# Mutating a minibinder against a Fido domain-containing protein

The target is a Fido domain-containing protein.

Target sequence: MQLDTLVPVDQRPDADQLSAILDLCAWAHAEWIRIHPFANGNGRTARLWANSLALRYGLPPFIRLRPRPDNGYGDAGAKAMQGDWRPTAVVFQRLLDAFIEEH

Starting binder: DDDDDDDDDGDDGLDRFAEAILKILRSFANYAREDGGRLAPLLLDSLKRLFKAVVDLLLELADSEEHQRQIKERAEELLDEMEEEFDAVARALR

Modelled complex:
Amino acid sequence: MQLDTLVPVDQRPDADQLSAILDLCAWAHAEWIRIHPFANGNGRTARLWANSLALRYGLPPFIRLRPRPDNGYGDAGAKAMQGDWRPTAVVFQRLLDAFIEEH
Amino acid sequence: DDDDDDDDDGDDGLDRFAEAILKILRSFANYAREDGGRLAPLLLDSLKRLFKAVVDLLLELADSEEHQRQIKERAEELLDEMEEEFDAVARALR
Repeated sequence: MQLDTLVPVDQRPDADQLSAILDLCAWAHAEWIRIHPFANGNGRTARLWANSLALRYGLPPFIRLRPRPDNGYGDAGAKAMQGDWRPTAVVFQRLLDAFIEEH
Repeated sequence: DDDDDDDDDGDDGLDRFAEAILKILRSFANYAREDGGRLAPLLLDSLKRLFKAVVDLLLELADSEEHQRQIKERAEELLDEMEEEFDAVARALR
């Protein structure tokens, strides 16, 4: 089942679709961090990309570009550099929850 | 609360950015095979859009018409190269 064919642009995702979107955002972010192509700016670029994915699926841009997020984001990035993207998914769930609570 | 390591590099970044996109595409093909390819069209489209957005930013920040021309020429070359890789990844995931 392809997620991108199941979430129309003008509709909100259900719980399963939301989880898949967050996993995609987290995977994309973590892989950018692991590849680490620049001397600087990798975190900001990864956050921009993850937000663009979120927006395409009807989520807000829940990942603050500046200053960088708290909530275990740095520790998750360290795991991403080792190839483990799933801690980033946990952080992103917390960031989305915090974003929704504030808005 | 700025993060210093996010601010210091942008001067020579277009080639490195394109290389990172190509590495992501290859890594994504491996991930998507395990997942059955459901995310491939979304990720490919988002990477193209990100590249074009970065090019637009670099053109706004360019300090001369010569620099703008150099950015445009290099961006066109890199986009052509990336389109070949995008197509290869799409074929591998069908």

All structures and outcomes here are computed predictions, with no affinity measurements behind them.

## 1. What does Asp5→Ser/Asp9→Ser do in the binder's opening loop?

Asp5 grazes target Asn40, and Asp9 has no lasting contact. The prediction is level with the starting design, which remains the reference, the design to beat. Ser5 only brushes target Asn40, Gly41 and Arg44, and Ser9 stays free, suggesting that neither position contributes much.

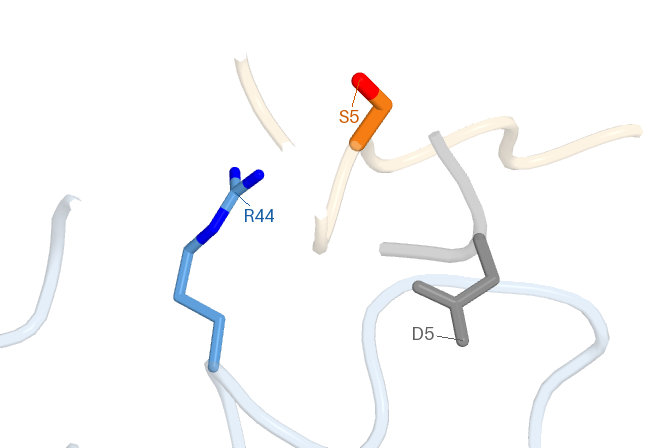
Asp5→Ser near target Arg44, with the old binder overlaid on the new pose, the old side chain gray, the new one orange and target residues blue. Only one of the repeated predictions is pictured each time, with dashes for its possible hydrogen bonds; only those that persist from model to model count as bonds in the text.

## 2. How does Asp5→Gln/Asp7→Gln compare?

Asp5 lies near target Asn40, while Asp7 forms a salt bridge with target Arg44. The modelled interaction is essentially unchanged. Gln5 hydrogen-bonds to Asn40 and Gln7 loses the bridge, but binder Asp6 takes it over, so neighboring acids may substitute for one another.

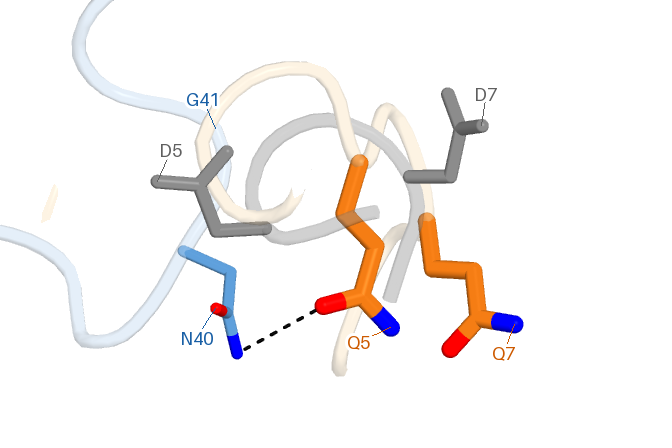
Asp5→Gln/Asp7→Gln near target Asn40 and Gly41, with the old binder overlaid on the new pose.

## 3. What follows from Leu42→Gly?

Leu42, in the binder's second helix, rests against target Leu53, Arg56 and Tyr57. The variant comes out ahead in the prediction and becomes the reference. The binder shifts, and the Gly42 backbone hydrogen-bonds to Tyr57. Removing the side chain probably lets the helix approach more closely.

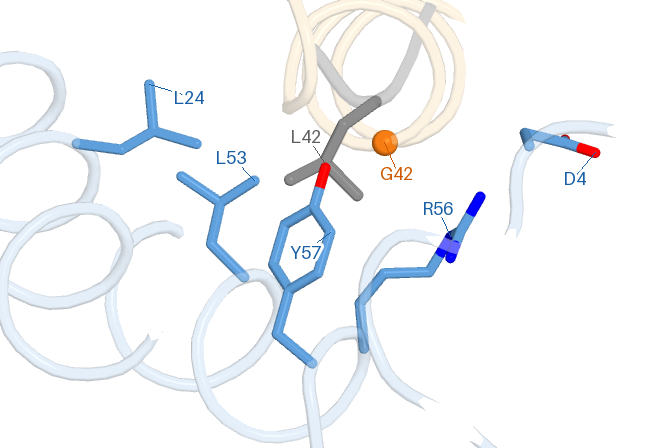
Leu42→Gly with target Leu53, Arg56 and Tyr57.

## 4. How does Phe17→Ala/Arg49→Ser fare?

Phe17, in the first helix, contacts target Trp32 and Phe38; Arg49, in the second, now has no steady partner. The calculation favors the pair, and both are kept. In a shifted pose, Ala17 still meets Phe38 and Ser49 hydrogen-bonds to target Arg56. Less bulk at 17 or the removal of a positive charge near Arg56 could be responsible.

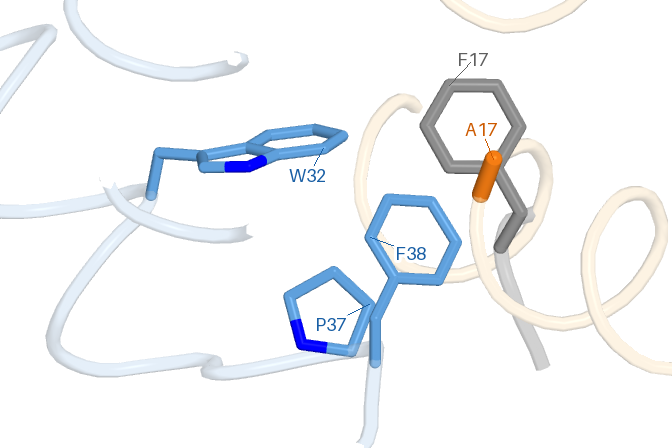
Phe17→Ala with target Trp32, Pro37 and Phe38.

## 5. What happens with Ala20→Val/Leu47→Trp?

Binder Ala20 sits against target Trp32 and Pro37, and binder Leu47 against target Trp49. This variant falls far behind in the prediction. No reliable pose emerges to show new contacts. Both mutations add bulk within the interface, so either may overcrowd it.

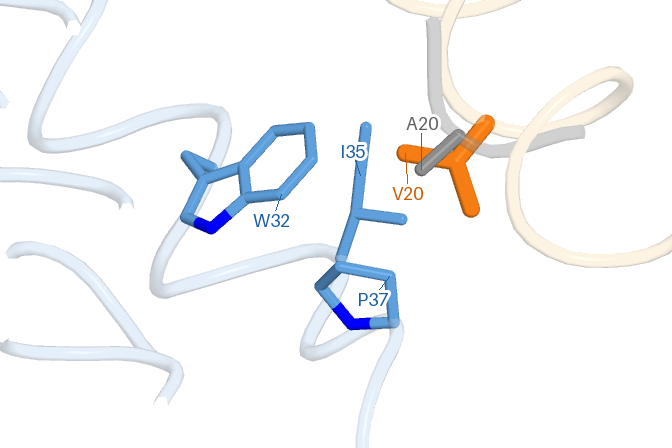
Ala20→Val with target Trp32, Ile35 and Pro37.

## 6. Where does Ile24→Lys/Leu39→Phe lead?

Ile24, in the first helix, nestles among target Trp27, Trp32, Ile35 and Trp49, while Leu39, in the following loop, skims target Asp4. The calculation strongly disfavors the variant. The binder cannot be placed with confidence. Burying a charge among nonpolar residues is a plausible cause, though Phe39 may contribute.

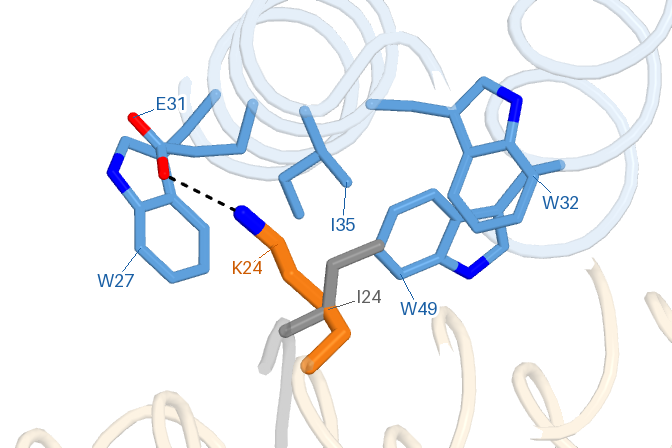
Ile24→Lys with target Trp27, Glu31, Trp32, Ile35 and Trp49.

## 7. What is the effect of Asp4→Glu/Leu47→Glu?

Binder Asp4 lightly touches target Arg44 and Arg66, and binder Leu47 leans on target Trp49. The modelled interaction gets much weaker. Glu4 brushes target Asn40 and Gly41, while Glu47 still lies against Trp49, probably a poor setting for a carboxylate. Together with variant 5, this suggests that position 47 suits a medium-sized nonpolar residue.

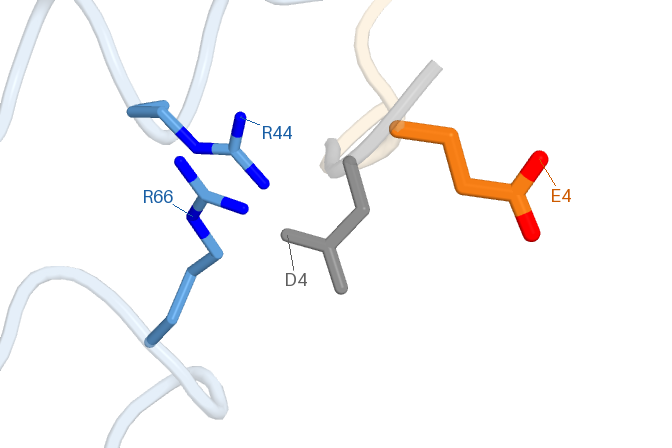
Asp4→Glu with target Arg44 and Arg66.

## 8. What does Tyr31→Phe/Leu43→Phe change?

Tyr31, in the first helix, touches target Trp27; Leu43, in the second, touches target Trp49 and Leu53. The modelled interaction gets stronger, making this the reference.

Phe31 reaches target Asp23, Leu24, Trp27 and Trp85. Phe43 contacts target Leu24, Trp27, Trp49 and Leu53, and the backbones of binder Phe43 and Leu39 hydrogen-bond to target Tyr57. The two nonpolar rings seem to cover this hydrophobic surface more fully, though their separate contributions are unknown.

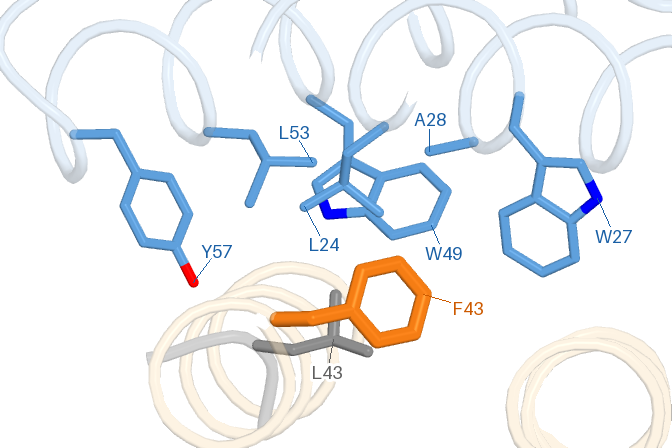
Leu43→Phe with target Leu24, Trp27, Trp49, Leu53 and Tyr57.

## 9. How does the charge swap Lys23→Glu/Glu76→Arg play out?

Binder Lys23 lies against target Ile35, while Glu76, in the third helix, has no steady target contact. The pair is favored by the calculation and carried forward. Glu23 keeps the Ile35 contact and adds a salt bridge to target Arg34. That bridge is the likelier explanation, since Arg76 remains unengaged, but neither mutation is tested alone.

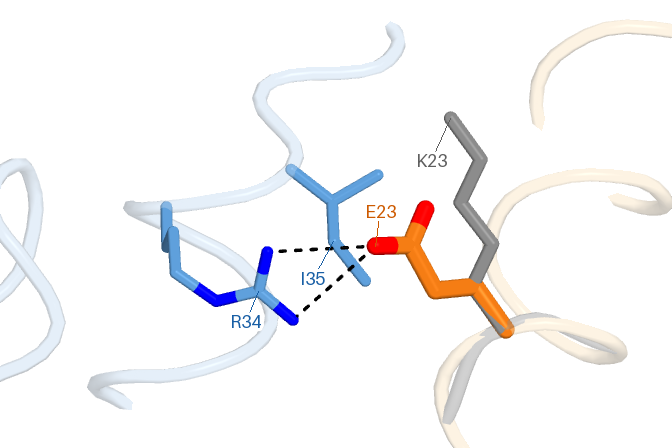
Lys23→Glu with target Arg34 and Ile35.

## 10. What comes of Phe31→Ala/Leu39→Lys?

Binder Phe31 covers target Asp23, Leu24, Trp27 and Trp85, and binder Leu39 now meets target Ala20, Ile21, Leu24 and Tyr57. The prediction puts the variant far behind. Neither new residue holds a contact, the pose moves, and binder Ser27 and Phe28 lose contacts too. One or both of the replaced side chains probably anchor this end of the interface.

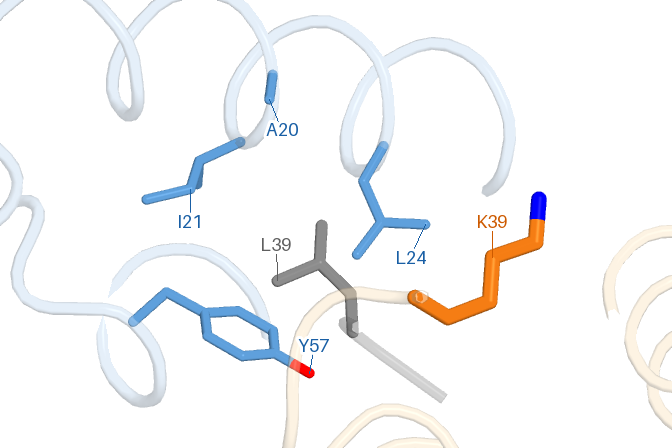
Leu39→Lys with target Ala20, Ile21, Leu24 and Tyr57.

## 11. What does Gly13→Met do?

Gly13, early in the first helix, only grazes target Phe38. The calculation finds little difference, and the reference stands. Met13 does settle against Phe38, but an extra contact at the edge is apparently not enough.

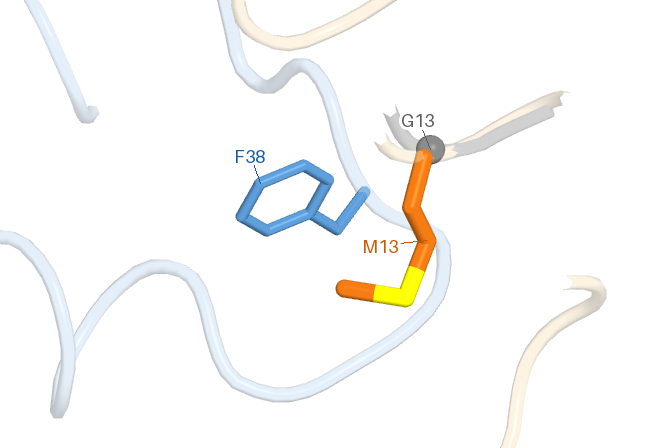
Gly13→Met with target Phe38.

## 12. How does Phe28→His turn out?

Phe28, in the first helix, presses against target Leu24 and Trp27. The variant is heavily disfavored by the calculation. His28 retains only Trp27, and binder Leu39 loses its contacts with target Ala20 and Leu24 and its hydrogen bond to target Tyr57. The smaller, more polar ring seems to loosen the surrounding hydrophobic cluster.

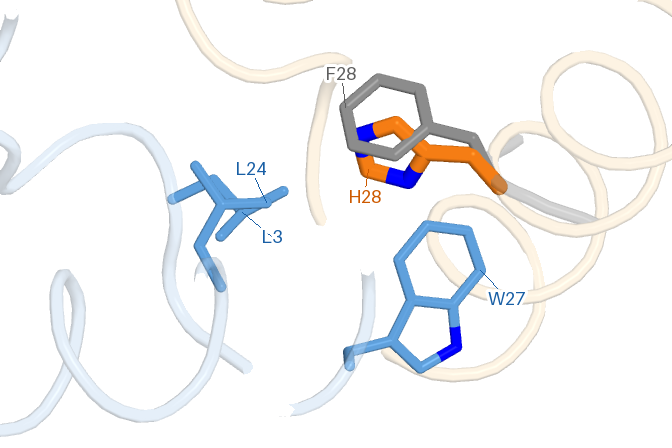
Phe28→His with target Leu3, Leu24 and Trp27.

## 13. What about Gly13→Met/Pro41→Asp?

Binder Gly13 skims target Phe38, and Pro41, near the start of the second helix, has no lasting target contact. This combination comes out ahead in the prediction and becomes the reference. Met13 again rests on Phe38, while Asp41 finds no partner.

Since Met13 alone makes little difference, Asp41 appears to matter, by itself or with Met13. The contacts do not explain why, although aspartate often stabilizes the beginning of a helix.

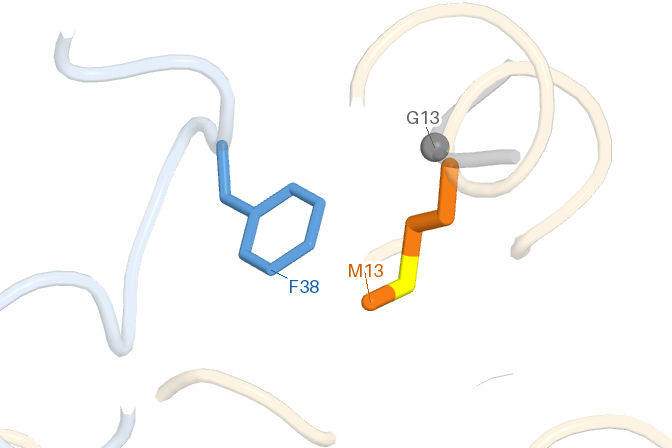
Gly13→Met beside target Phe38.

## 14. What results from Leu50→Phe/Arg94→Ala?

Leu50, in the second helix, contacts target Trp32 and Trp49; the binder's terminal Arg94 has no steady partner. The modelled interaction gets weaker. Phe50 keeps Trp32 but trades Trp49 for target Thr45, and Ala94 stays free. The ring may fit this space less well than leucine.

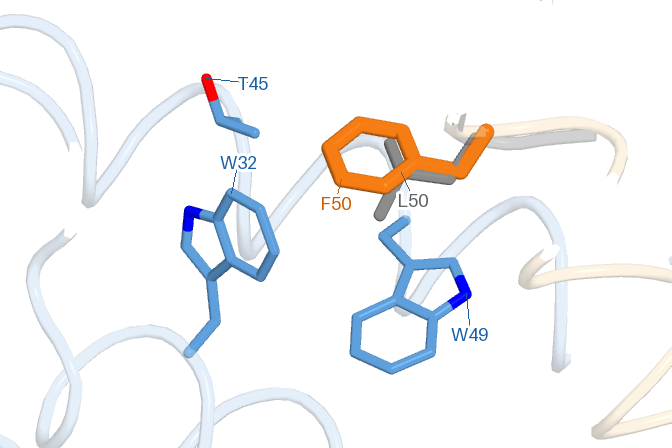
Leu50→Phe with target Trp32, Thr45 and Trp49.

## 15. How does Ser46→Ala/Leu50→Phe compare?

Binder Ser46 hydrogen-bonds to target Trp49 and touches target Leu53 and Arg56, while Leu50 meets target Trp32 and Trp49. The calculation disfavors the pair. Ala46 touches Trp49 and Arg56 but lacks the hydrogen bond, and binder Gly42 loses its bond to target Tyr57. Phe50 reaches target Trp32, Thr45 and, this time, Trp49. The missing hydroxyl, the added bulk or both may be at fault.

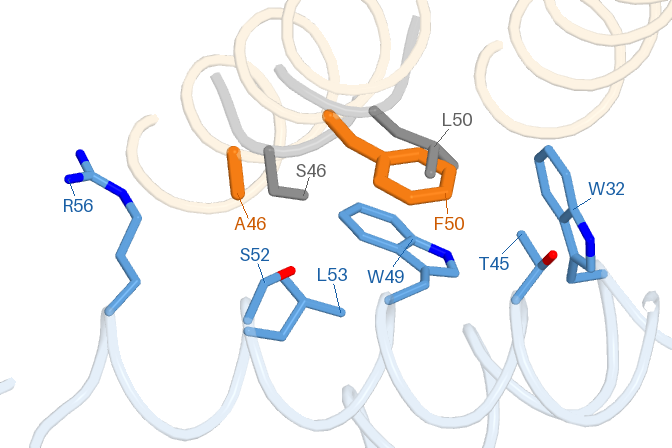
Ser46→Ala/Leu50→Phe with target Trp32, Thr45, Trp49, Leu53 and Arg56.

## 16. What does Gly37→Ile/Arg38→Ser do in the connecting loop?

Binder Gly37 has no steady contact, while Arg38 hydrogen-bonds to the backbone of target Asp16. The variant comes out behind in the prediction. Both new residues merely brush the start of the target chain. Losing the hydrogen bond or glycine's flexibility could account for this.

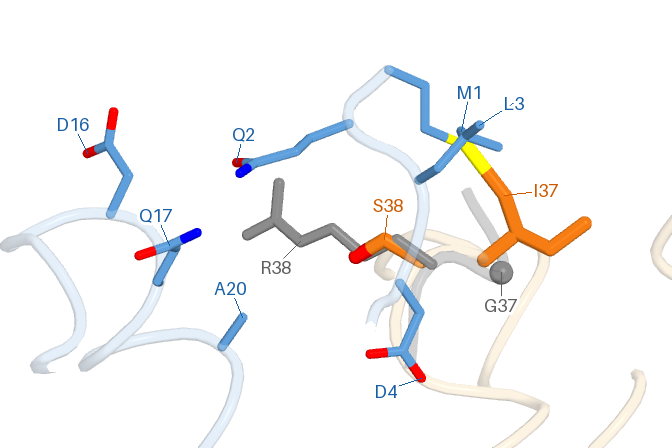
Gly37→Ile/Arg38→Ser with target Met1, Gln2, Leu3, Asp4 and Asp16.

## 17. Where does Leu50→Phe/Glu81→Arg land?

Binder Leu50 rests on target Trp32 and Trp49, and Glu81, in the third helix, has no lasting target contact. In the prediction, this variant trails the reference. Phe50 contacts target Trp32 and Thr45, and Arg81 stays unengaged. Every variant with Phe50 falls behind, which points to the ring's bulk or shape, though it is never tested alone.

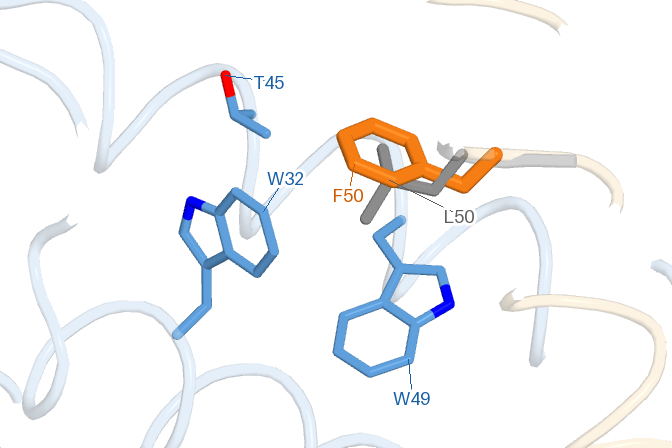
Leu50→Phe beside target Trp32, Thr45 and Trp49.

## What does this target want from a binder?

The best design is variant 13, far ahead of the start in the prediction and with a confidently modelled interface. It carries Gly13→Met/Phe17→Ala/Lys23→Glu/Tyr31→Phe/Pro41→Asp/Leu42→Gly/Leu43→Phe/Arg49→Ser/Glu76→Arg.

Final binder: DDDDDDDDDGDDMLDRAAEAILEILRSFANFAREDGGRLADGFLDSLKSLFKAVVDLLLELADSEEHQRQIKERARELLDEMEEEFDAVARALR

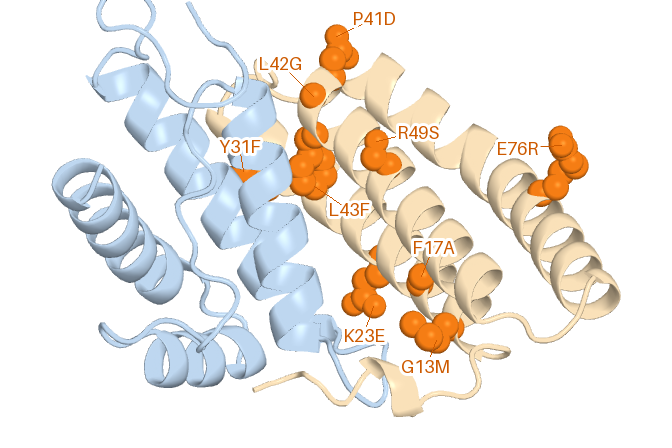
The final complex, with the target pale blue, the binder pale orange and side chains that differ from the start as orange spheres.

The predictions favor a nonpolar binder face in two adjoining parts. Phe28, Phe31, Leu39 and Phe43 gather around target Leu24 and Trp27, while the aliphatic Ala20, Ile24, Leu47 and Leu50 fit against target Trp32 and Trp49. Glycine is favored over leucine at binder position 42, where the backbone bonds to target Tyr57. Of these choices, only Phe28 and Gly42 are supported by single mutations.

Around this face, the favored design pairs polar groups: binder Glu23 with target Arg34, Ser27 with target Glu31, Arg38 with the backbone of target Asp16, Ser46 with target Trp49, and Ser49 with target Arg56.

The calculations argue against histidine at binder position 28. Less certainly, because the mutations come in pairs, they disfavor charges at 24, 39 and 47, extra bulk at 20, 47 and 50, alanine at 31 or 46, and isoleucine and serine at 37 and 38.